Side-chain swaps in a minibinder against ribonuclease VapC

The target, bacterial ribonuclease VapC: MYLCDVNIYINAHREENVGYEFYHHWLTEQLSSSETFLYCDWILSAFIRIVTHPRIYKTPTPLEQAIAFTNTVRSQPNALGIMPGARHWQIFEKLCLESQTVGNLVPDASLAALAIESDAVWVSADADFKRFEPILTWQWLPPK

The starting binder, 71 residues long: MIELAELKDVLARVFQEAMNNAKTPEEAVLLLFRMLREAFGEDFLSKMSPETLQVYKNFRKMLMKYVAKQQ

Here is the predicted structure of the unmutated complex.
């Protein structure tokens, strides 16, 4: 089962982003499959923040449209919401220490820990998640 | 009939419990049945549409696999 980073949702939503047609098709296939698809409301709220941000996008996504996108994800029959559980912090600490994760990369360790705890395949366009191998099982999904 | 959103809310809580307390697959299925009975009654399976039943079956299979791997 997959758990997607915010950049996958953004690239699947913003037509001007590099690889839009690839990410839109890929995400649509996962959300229509029989396999459980994991989402986290924390990641979806970050999506809303980014796509509606006037300092990130010249023409920001209207709020109602951003909410409709997240509700489409959350409403799929195979979609299941998760949040950090009891083991998340311990996994996060281990990742930071073993990968020497500091500064602006620390939030990435928190996301990786969420995927590890749920036994998900983490999916991201960001190559930085390679640092958490082999503990993290993940799929690098760069713009195509 | 059970609405898909109501089912998924219960299933998400079951999965969250399994992430917290990684138990045997048998105990996880008993927890799943107990929580579904509490939410929807003893006859909860008969209240599922074909789509909702398939979501339940897929979840039960995933939950058992998850818990087994945590042992």
């Amino acid at each position: 089962m997959y758990l997607c980073d915010v950049n996958i949702y953004i690239n699947a939503h913003r037509e001007e982003n590099v690889g839009y047609e690839f990410y839109h098709h890929w995400l649509t296939e996962q959300l229509s499959s029989s396999e459980t698809f994991l989402y986290c409301d924390w990641i979806l709220s970050a999506f809303i923040r980014i796509v509606t941000h006037p300092r990130i996008y010249k023409t920001p996504t209207p709020l109602e449209q951003a909410i409709a996108f997240t509700n489409t994800v959350r409403s799929q029959p195979n979609a299941l919401g998760i949040m950090p559980g009891a083991r998340h912090w311990q996994i996060f600490e281990k990742l930071c220490l073993e990968s020497q994760t500091v500064g602006n990369l620390v939030p990435d360790a928190s996301l990786a820990a969420l995927a590890i705890e749920s036994d998900a395949v983490w999916v991201s366009a960001d190559a930085d998640f390679k640092r958490f191998e082999p503990i993290l099982t993940w799929q690098w999904l760069p713009p195509k | 009939m059970i609405e898909l959103a109501e089912l998924k809310d219960v299933l998400a809580r079951v999965f969250q419990e399994a992430m917290n307390n990684a138990k045997t697959p048998e105990e996880a299925v008993l927890l799943l049945f107990r929580m579904l009975r509490e939410a929807f009654g003893e006859d909860f399976l008969s209240k599922m549409s074909p789509e909702t039943l398939q979501v339940y079956k897929n979840f039960r299979k995933m939950l058992m696999k998850y818990v087994a791997k945590q042992q």

The site centres on target residues Arg74 to Arg87, which run from a helix through loops and a short strand. Beside them lie the target's Met1, Ser33 to Thr36, and Glu117 to Asp119. The binder meets this surface with helices 1 and 3.

All structures and outcomes here are predictions from a structural model, unverified by experiment. Each variant is built on the best design so far and compared with it, and every swap is in the binder.

1. Is p.Lys8Trp/p.Asn20Met harmful or helpful? Harmful to predicted binding, apparently. In helix 1, Lys8 hydrogen-bonds to the backbone of target Arg74, Gln76 and Ala79, and Asn20 to that of target Ala86. Tryptophan cannot reach several carbonyls as a lysine amine can, and methionine has no donor. Either loss could matter, but the variant has no reliable placement on the target, so its contacts are unknown.

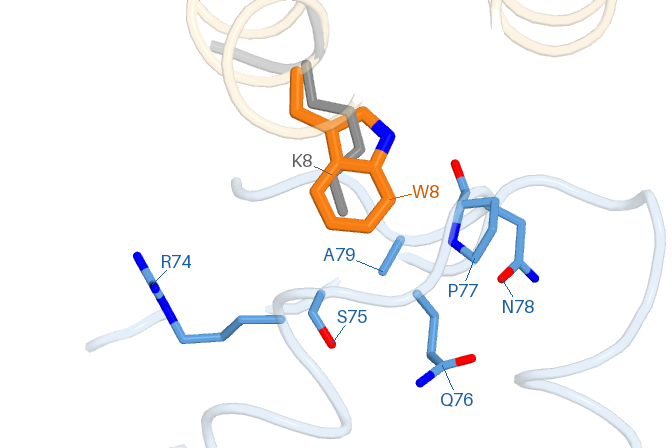
The p.Lys8Trp swap near target Arg74 to Ala79, laid onto the earlier design's pose, with the old side chain gray, the new one orange and target residues blue. Only one of the repeated predictions is pictured each time, with dashes for its possible hydrogen bonds; the text follows the consensus of the predictions, so the two can differ.

2. Does p.Leu11Ile/p.Val55Thr/p.Tyr66Asp weaken binding? Yes, the model predicts so. Leu11 only grazes target Leu80, while Val55 rests on target Pro77. Tyr66, in helix 3, hydrogen-bonds to target Arg87 and the Glu117 backbone and lies against Ser118 and Asp119. The new pose is uncertain, but trading that ring for a short acid beside two target acids is one plausible cause.

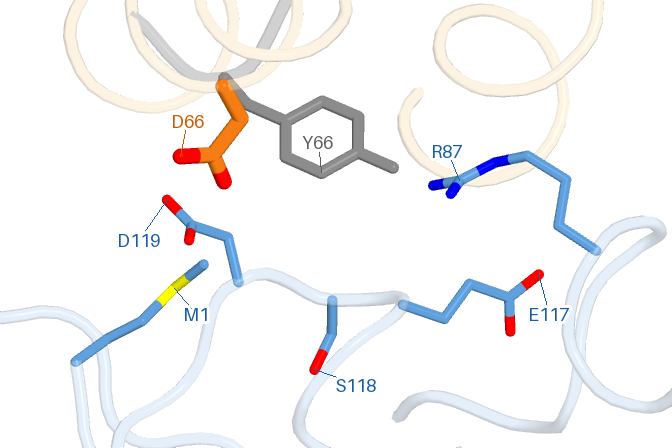
The p.Tyr66Asp swap, laid onto the earlier pose, with target Arg87 and Glu117 to Asp119.

3. Should p.Ala12Leu/p.Phe15Ile/p.Val55Pro be considered a gain-of-binding variant? No, it is expected to lose binding. Ala12 sits against target Leu80, and Phe15 spans target Met1, Leu80, Ile82 and Ser118. Leucine may crowd the first spot, isoleucine may underfill the second, and proline may distort helix 3 at target Pro77. No dependable pose emerges to test these ideas.

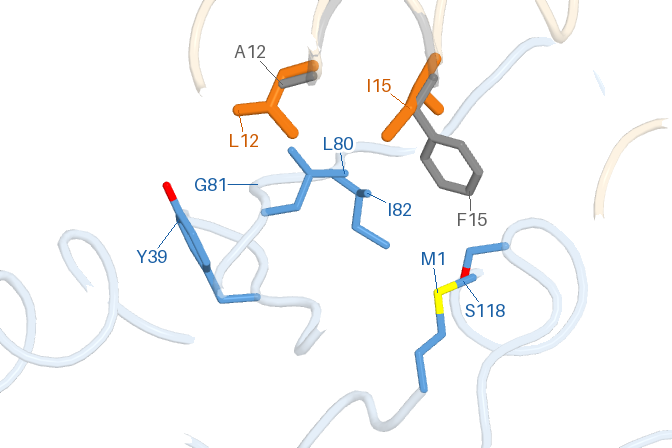
The p.Phe15Ile and p.Ala12Leu swaps, laid onto the earlier pose, with target Met1, Leu80, Ile82 and Ser118.

4. Is p.Gln16Arg/p.Asn58His an improvement or a regression in predicted binding? A regression. Gln16, in helix 1, lies on target Met83 and hydrogen-bonds to the backbone of Met83 and Pro84. Asn58, in helix 3, bonds to the target's Ser34 backbone. Both replacements can form hydrogen bonds, though perhaps not with the same geometry. Where this variant sits is unclear.

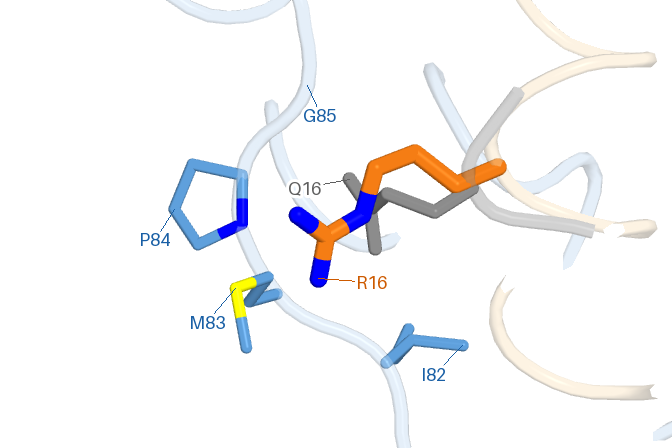
The p.Gln16Arg swap beside target Ile82 to Gly85.

5. Is p.Met19Lys/p.Asn58Arg/p.Met62Ala a poorer binder than the best design so far? Yes, by prediction, a poorer one. Met19, in helix 1, lies against target Ile82, Glu117 and Ser118, and Met62, in helix 3, covers target Met1. Alanine probably gives up that cover, while the other swaps add positive charge. The pose is unresolved, and no single swap can be blamed.

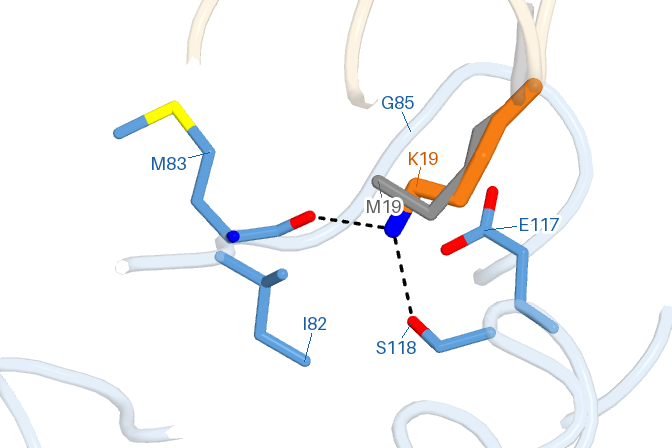
The p.Met19Lys swap with target Ile82, Met83, Glu117 and Ser118.

6. Is p.Gln16Ala/p.Asn58Trp helpful or harmful? Harmful, the prediction suggests. Alanine cannot make Gln16's hydrogen bonds to target Met83 and Pro84, and tryptophan puts a bulky ring by the target's Ser34 loop. Again there is no trustworthy pose. Both variants lacking Gln16 fare worse, though both also alter binder position 58.

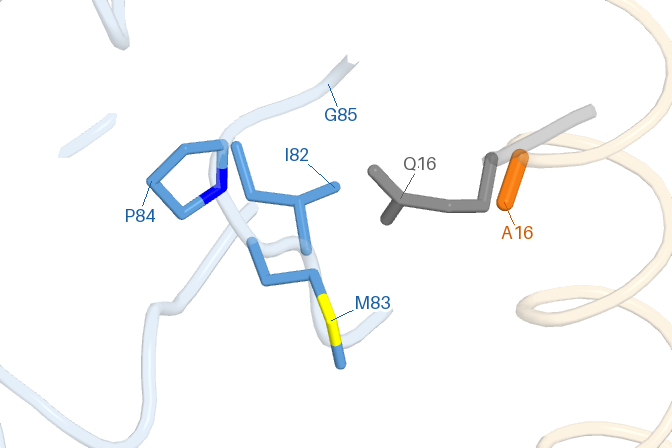
The p.Gln16Ala swap, laid onto the earlier pose, beside target Ile82 to Gly85.

7. Does p.Met19Lys/p.Tyr66Trp weaken binding? No, it is predicted to strengthen it. Lys19 gives up methionine's contact with target Ile82 but stays against Glu117 and Ser118, adding a salt bridge to Glu117 and hydrogen bonds to Ser118 and the Met83 backbone. Trp66 loses the bond to target Arg87, yet keeps the one to the Glu117 backbone and still covers Ser118 and Asp119. An amine seems well suited to this oxygen-rich spot, although the swaps share the credit and Lys19 was also in variant 5. Both are carried forward.

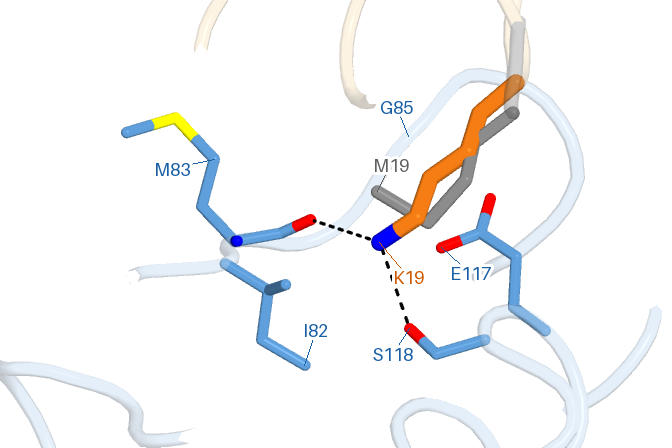
The p.Met19Lys swap among target Ile82, Met83, Gly85, Glu117 and Ser118.

8. Should p.Asn58Arg be considered a gain-of-binding variant? No, it loses binding in the model. In the best design so far, Asn58 only brushes target Ser34, so there is little contact to lose. The arginine variant has no settled pose, and the contacts do not explain the decline.

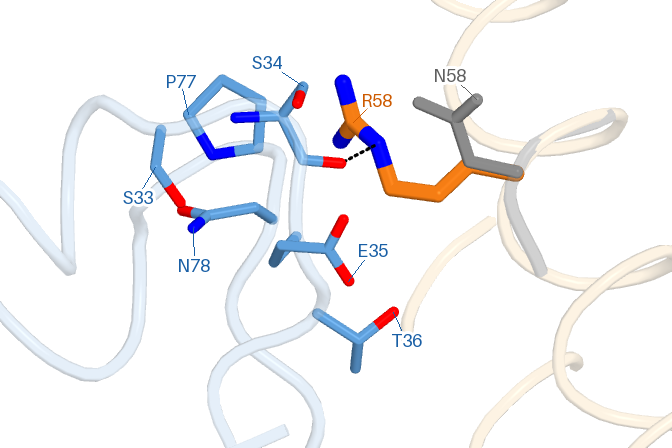
The p.Asn58Arg swap near target Ser33 to Thr36, Pro77 and Asn78.

9. In computed binding, is p.Asn58Arg/p.Lys61Arg/p.Met62Leu an improvement or a regression? A large regression. Lys61 has no lasting target contact, whereas Met62 rests on target Met1. The drop exceeds that of p.Asn58Arg alone, implicating one or both added swaps. Branched leucine may fit Met1 less well than flexible methionine, but the pose is too uncertain to tell.

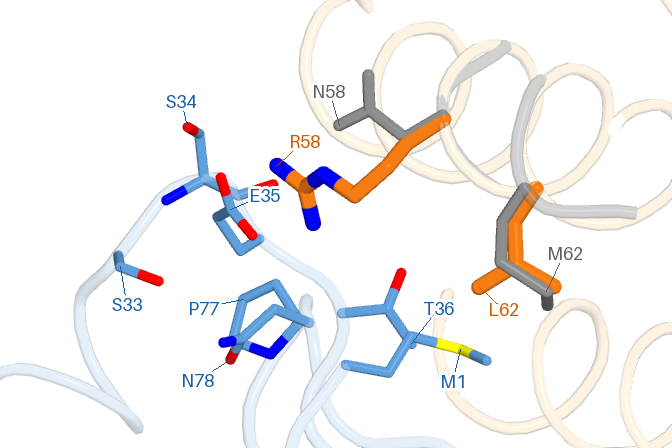
The p.Met62Leu and p.Asn58Arg swaps with target Met1, Ser33 to Thr36 and Asn78.

10. Is p.Ala22Pro/p.Asn58Arg a poorer binder than the best design so far? Yes, a much poorer one in the prediction. Ala22, in the loop after helix 1, just reaches target Arg87. Proline restricts the backbone and, in this background, appears to deepen the loss seen with Arg58 alone. No reliable pose shows how.

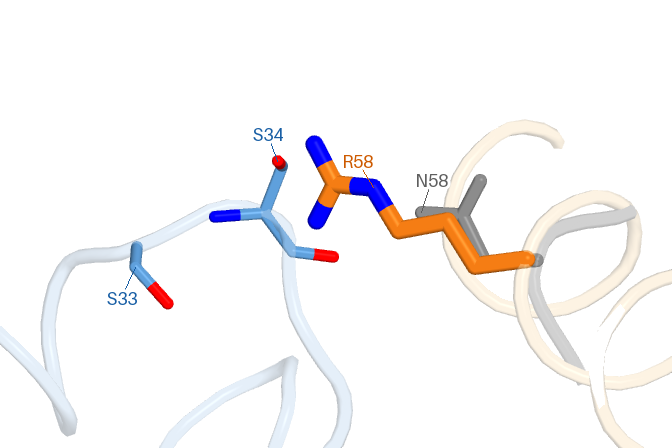
The p.Asn58Arg swap beside target Ser33 and Ser34.

11. Is p.Ile2Val harmful or helpful? Very harmful to modelled binding, apparently. Ile2 lies at the binder's N-terminus and makes no steady contact with the target. Valine is only one carbon smaller, yet the variant cannot be placed with confidence. The contacts offer no explanation.

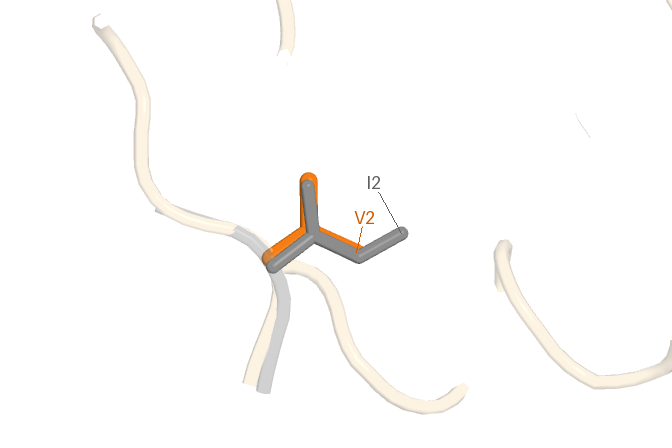
The p.Ile2Val swap, with no target residue close enough to draw.

12. Does p.Ala5Gln/p.Leu30Glu/p.Asn58Arg weaken binding? No, predicted binding strengthens. Gln5, in helix 1, now grazes target Arg74 and Ser75, while position 30, in helix 2, stays clear of the target. Arg58 touches target Ser34 as lightly as asparagine did, and Lys19 loses its salt bridge. These contacts hardly account for the gain. Since Arg58 alone fared worse, Gln5, Glu30 or both appear to make the difference. All three swaps are kept.

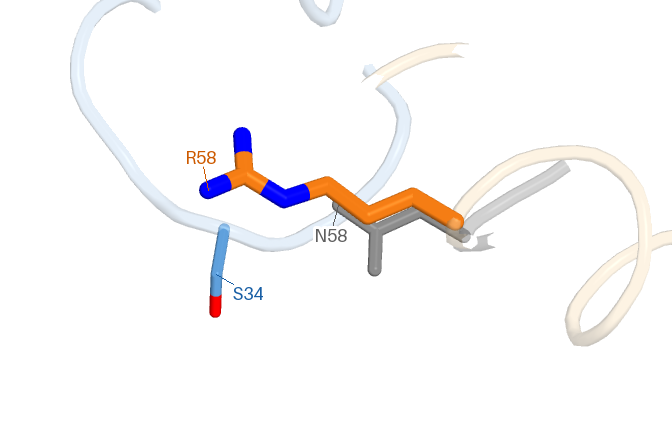
The p.Asn58Arg swap next to target Ser34.

13. Should p.Lys57Glu be considered a gain-of-binding variant? Yes, it is computed to gain binding. Neither side chain at this helix 3 position holds a contact with the target, but binder Lys19 regains its salt bridge to target Glu117. The effect is presumably indirect, perhaps because glutamate offsets nearby positive charges on the binder. Glu57 is carried forward.

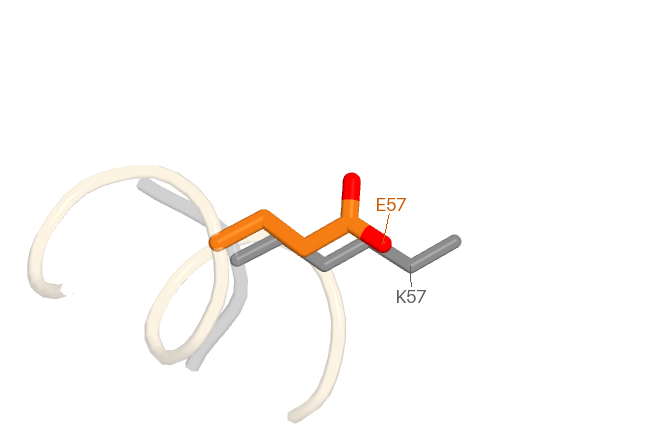
The p.Lys57Glu swap, with no target residue in drawing range.

14. Is p.Arg37Lys an improvement or a regression in predicted binding? Neither; it performs about on par. This helix 2 position makes no lasting target contact before or after, and its charge is preserved, which fits the neutral result. The best design so far keeps Arg37.

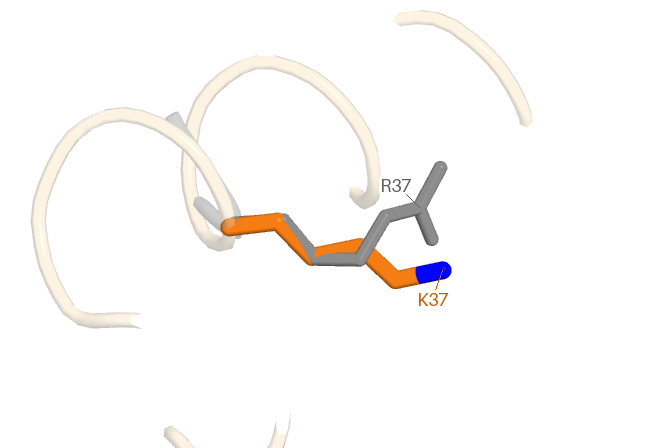
The p.Arg37Lys swap, with no target residue near enough to show.

15. Is p.Lys19Gln/p.Arg58Ser a poorer binder than the best design so far? Yes, it is expected to be far poorer. Gln19 lacks lysine's salt bridge and hydrogen bonds, and only skims target Arg87, Glu117 and Ser118. Arg58 had by now settled against target Ser34 and Asn78, bonding to the Ser34 backbone, whereas Ser58 just brushes Ser34 and Thr36. Binder Phe15 gains contact with target Met1, but Gln16 lets go of target Met83 and Trp66 of target Ser118. Shortening both long, basic side chains seems to loosen their neighbours too.

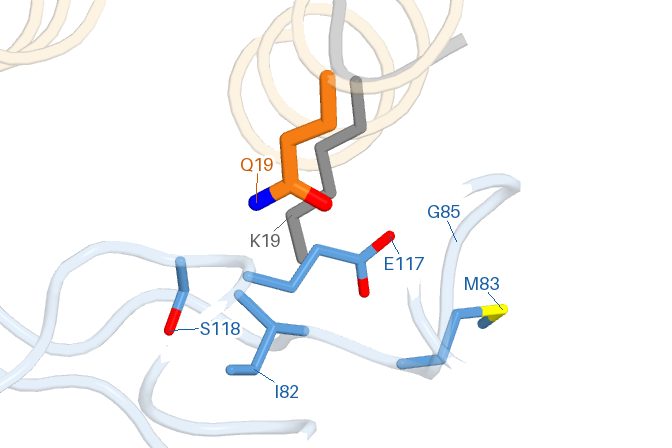
The p.Lys19Gln swap with target Met83, Glu117 and Ser118.

16. Is p.Ala22Pro/p.Thr52Asn harmful or helpful? Helpful to predicted binding, apparently. Pro22 drops alanine's faint contact with target Arg87, and position 52, in helix 3, has no steady target contact either way. Binder Phe15 stops packing on target Leu80, and Lys19 loses its salt bridge and its packing on target Ser118, so contacts do not explain the gain. Given variant 10, proline's effect probably depends on the surrounding sequence. Both swaps are kept.

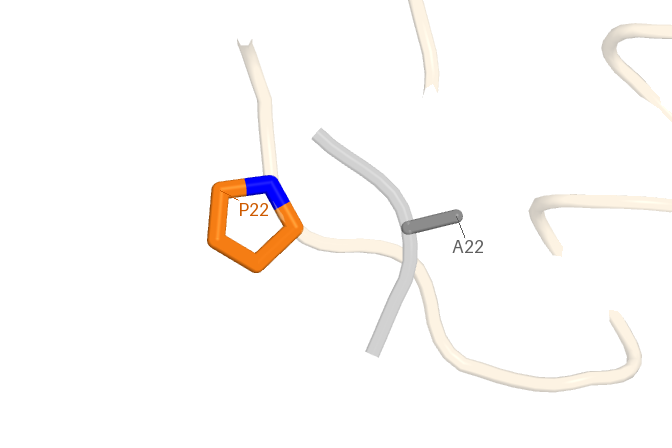
The p.Ala22Pro swap, with no target residue close enough to draw.

17. Does p.Lys19Ser weaken binding? Yes, according to the model. Serine hydrogen-bonds to target Arg87, but gives up lysine's bonds to Ser118 and the Met83 backbone and its contact with Glu117. Binder Phe15, Asn20 and Met62 gain packing on target Leu80, Ala86 and Thr36, respectively. However, Gln16 loses its packing on target Met83 and its bond to Pro84, and Arg58 its bond to target Ser34. This lone swap suggests that lysine's reach and amine matter even without a salt bridge. Lys19 stays.

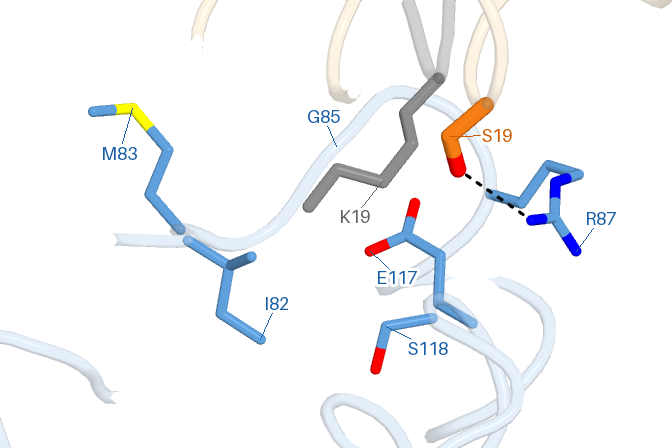
The p.Lys19Ser swap with target Met83, Arg87, Glu117 and Ser118.

The best design overall is variant 16, which carries p.Ala5Gln/p.Met19Lys/p.Ala22Pro/p.Leu30Glu/p.Thr52Asn/p.Lys57Glu/p.Asn58Arg/p.Tyr66Trp. It is predicted to bind far better than the start, with a confidently modelled interface.

Its sequence: MIELQELKDVLARVFQEAKNNPKTPEEAVELLFRMLREAFGEDFLSKMSPENLQVYERFRKMLMKWVAKQQ

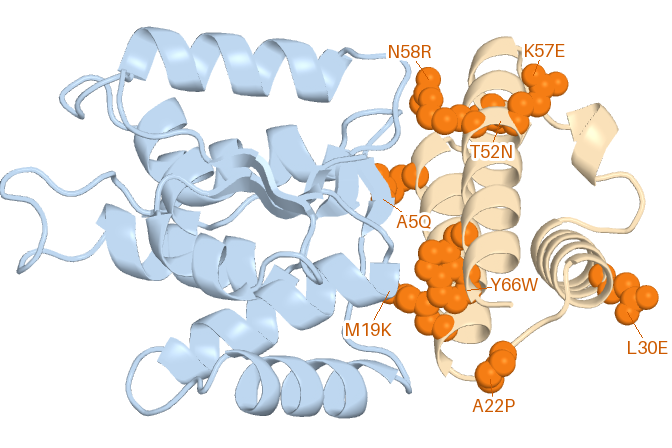
The final complex, with the target pale blue, the binder pale orange and side chains that differ from the start as orange spheres.

What does this target want from a binder? The predictions favor polar side chains that reach its exposed backbone: Lys8 for target Arg74, Gln76 and Ala79, Gln16 for Met83 and Pro84, and Asn20 for Ala86. Lysine at binder position 19 has the most direct support, linking target Met83, Glu117 and Ser118. Arg58 reaches target Ser34 and Asn78, but is favored only in certain backgrounds.

The modelled packing comes from binder Leu4 and Val55 on target Pro77, Ala12 and Phe59 on Leu80, Phe15 on Ile82 and Ser118, and Met62 on Met1. At the acidic edge, binder Trp66 supplies a large ring and a hydrogen bond to the target's Glu117 backbone, Lys69 pairs with target Asp119, and Gln70 bonds to target Arg87. Leu4, Phe59, Lys69 and Gln70 were never varied.

The predictions argue against shorter, neutral replacements for Lys19 and against valine at position 2. Less firmly, because these swaps came in groups, they discourage replacing Lys8, Gln16 or Asn20, reshaping the packing residues at 12, 15, 55 and 62, and placing an acid at 66. They also favor some changes away from the interface, most clearly Glu57, so each swap is best judged within the whole sequence.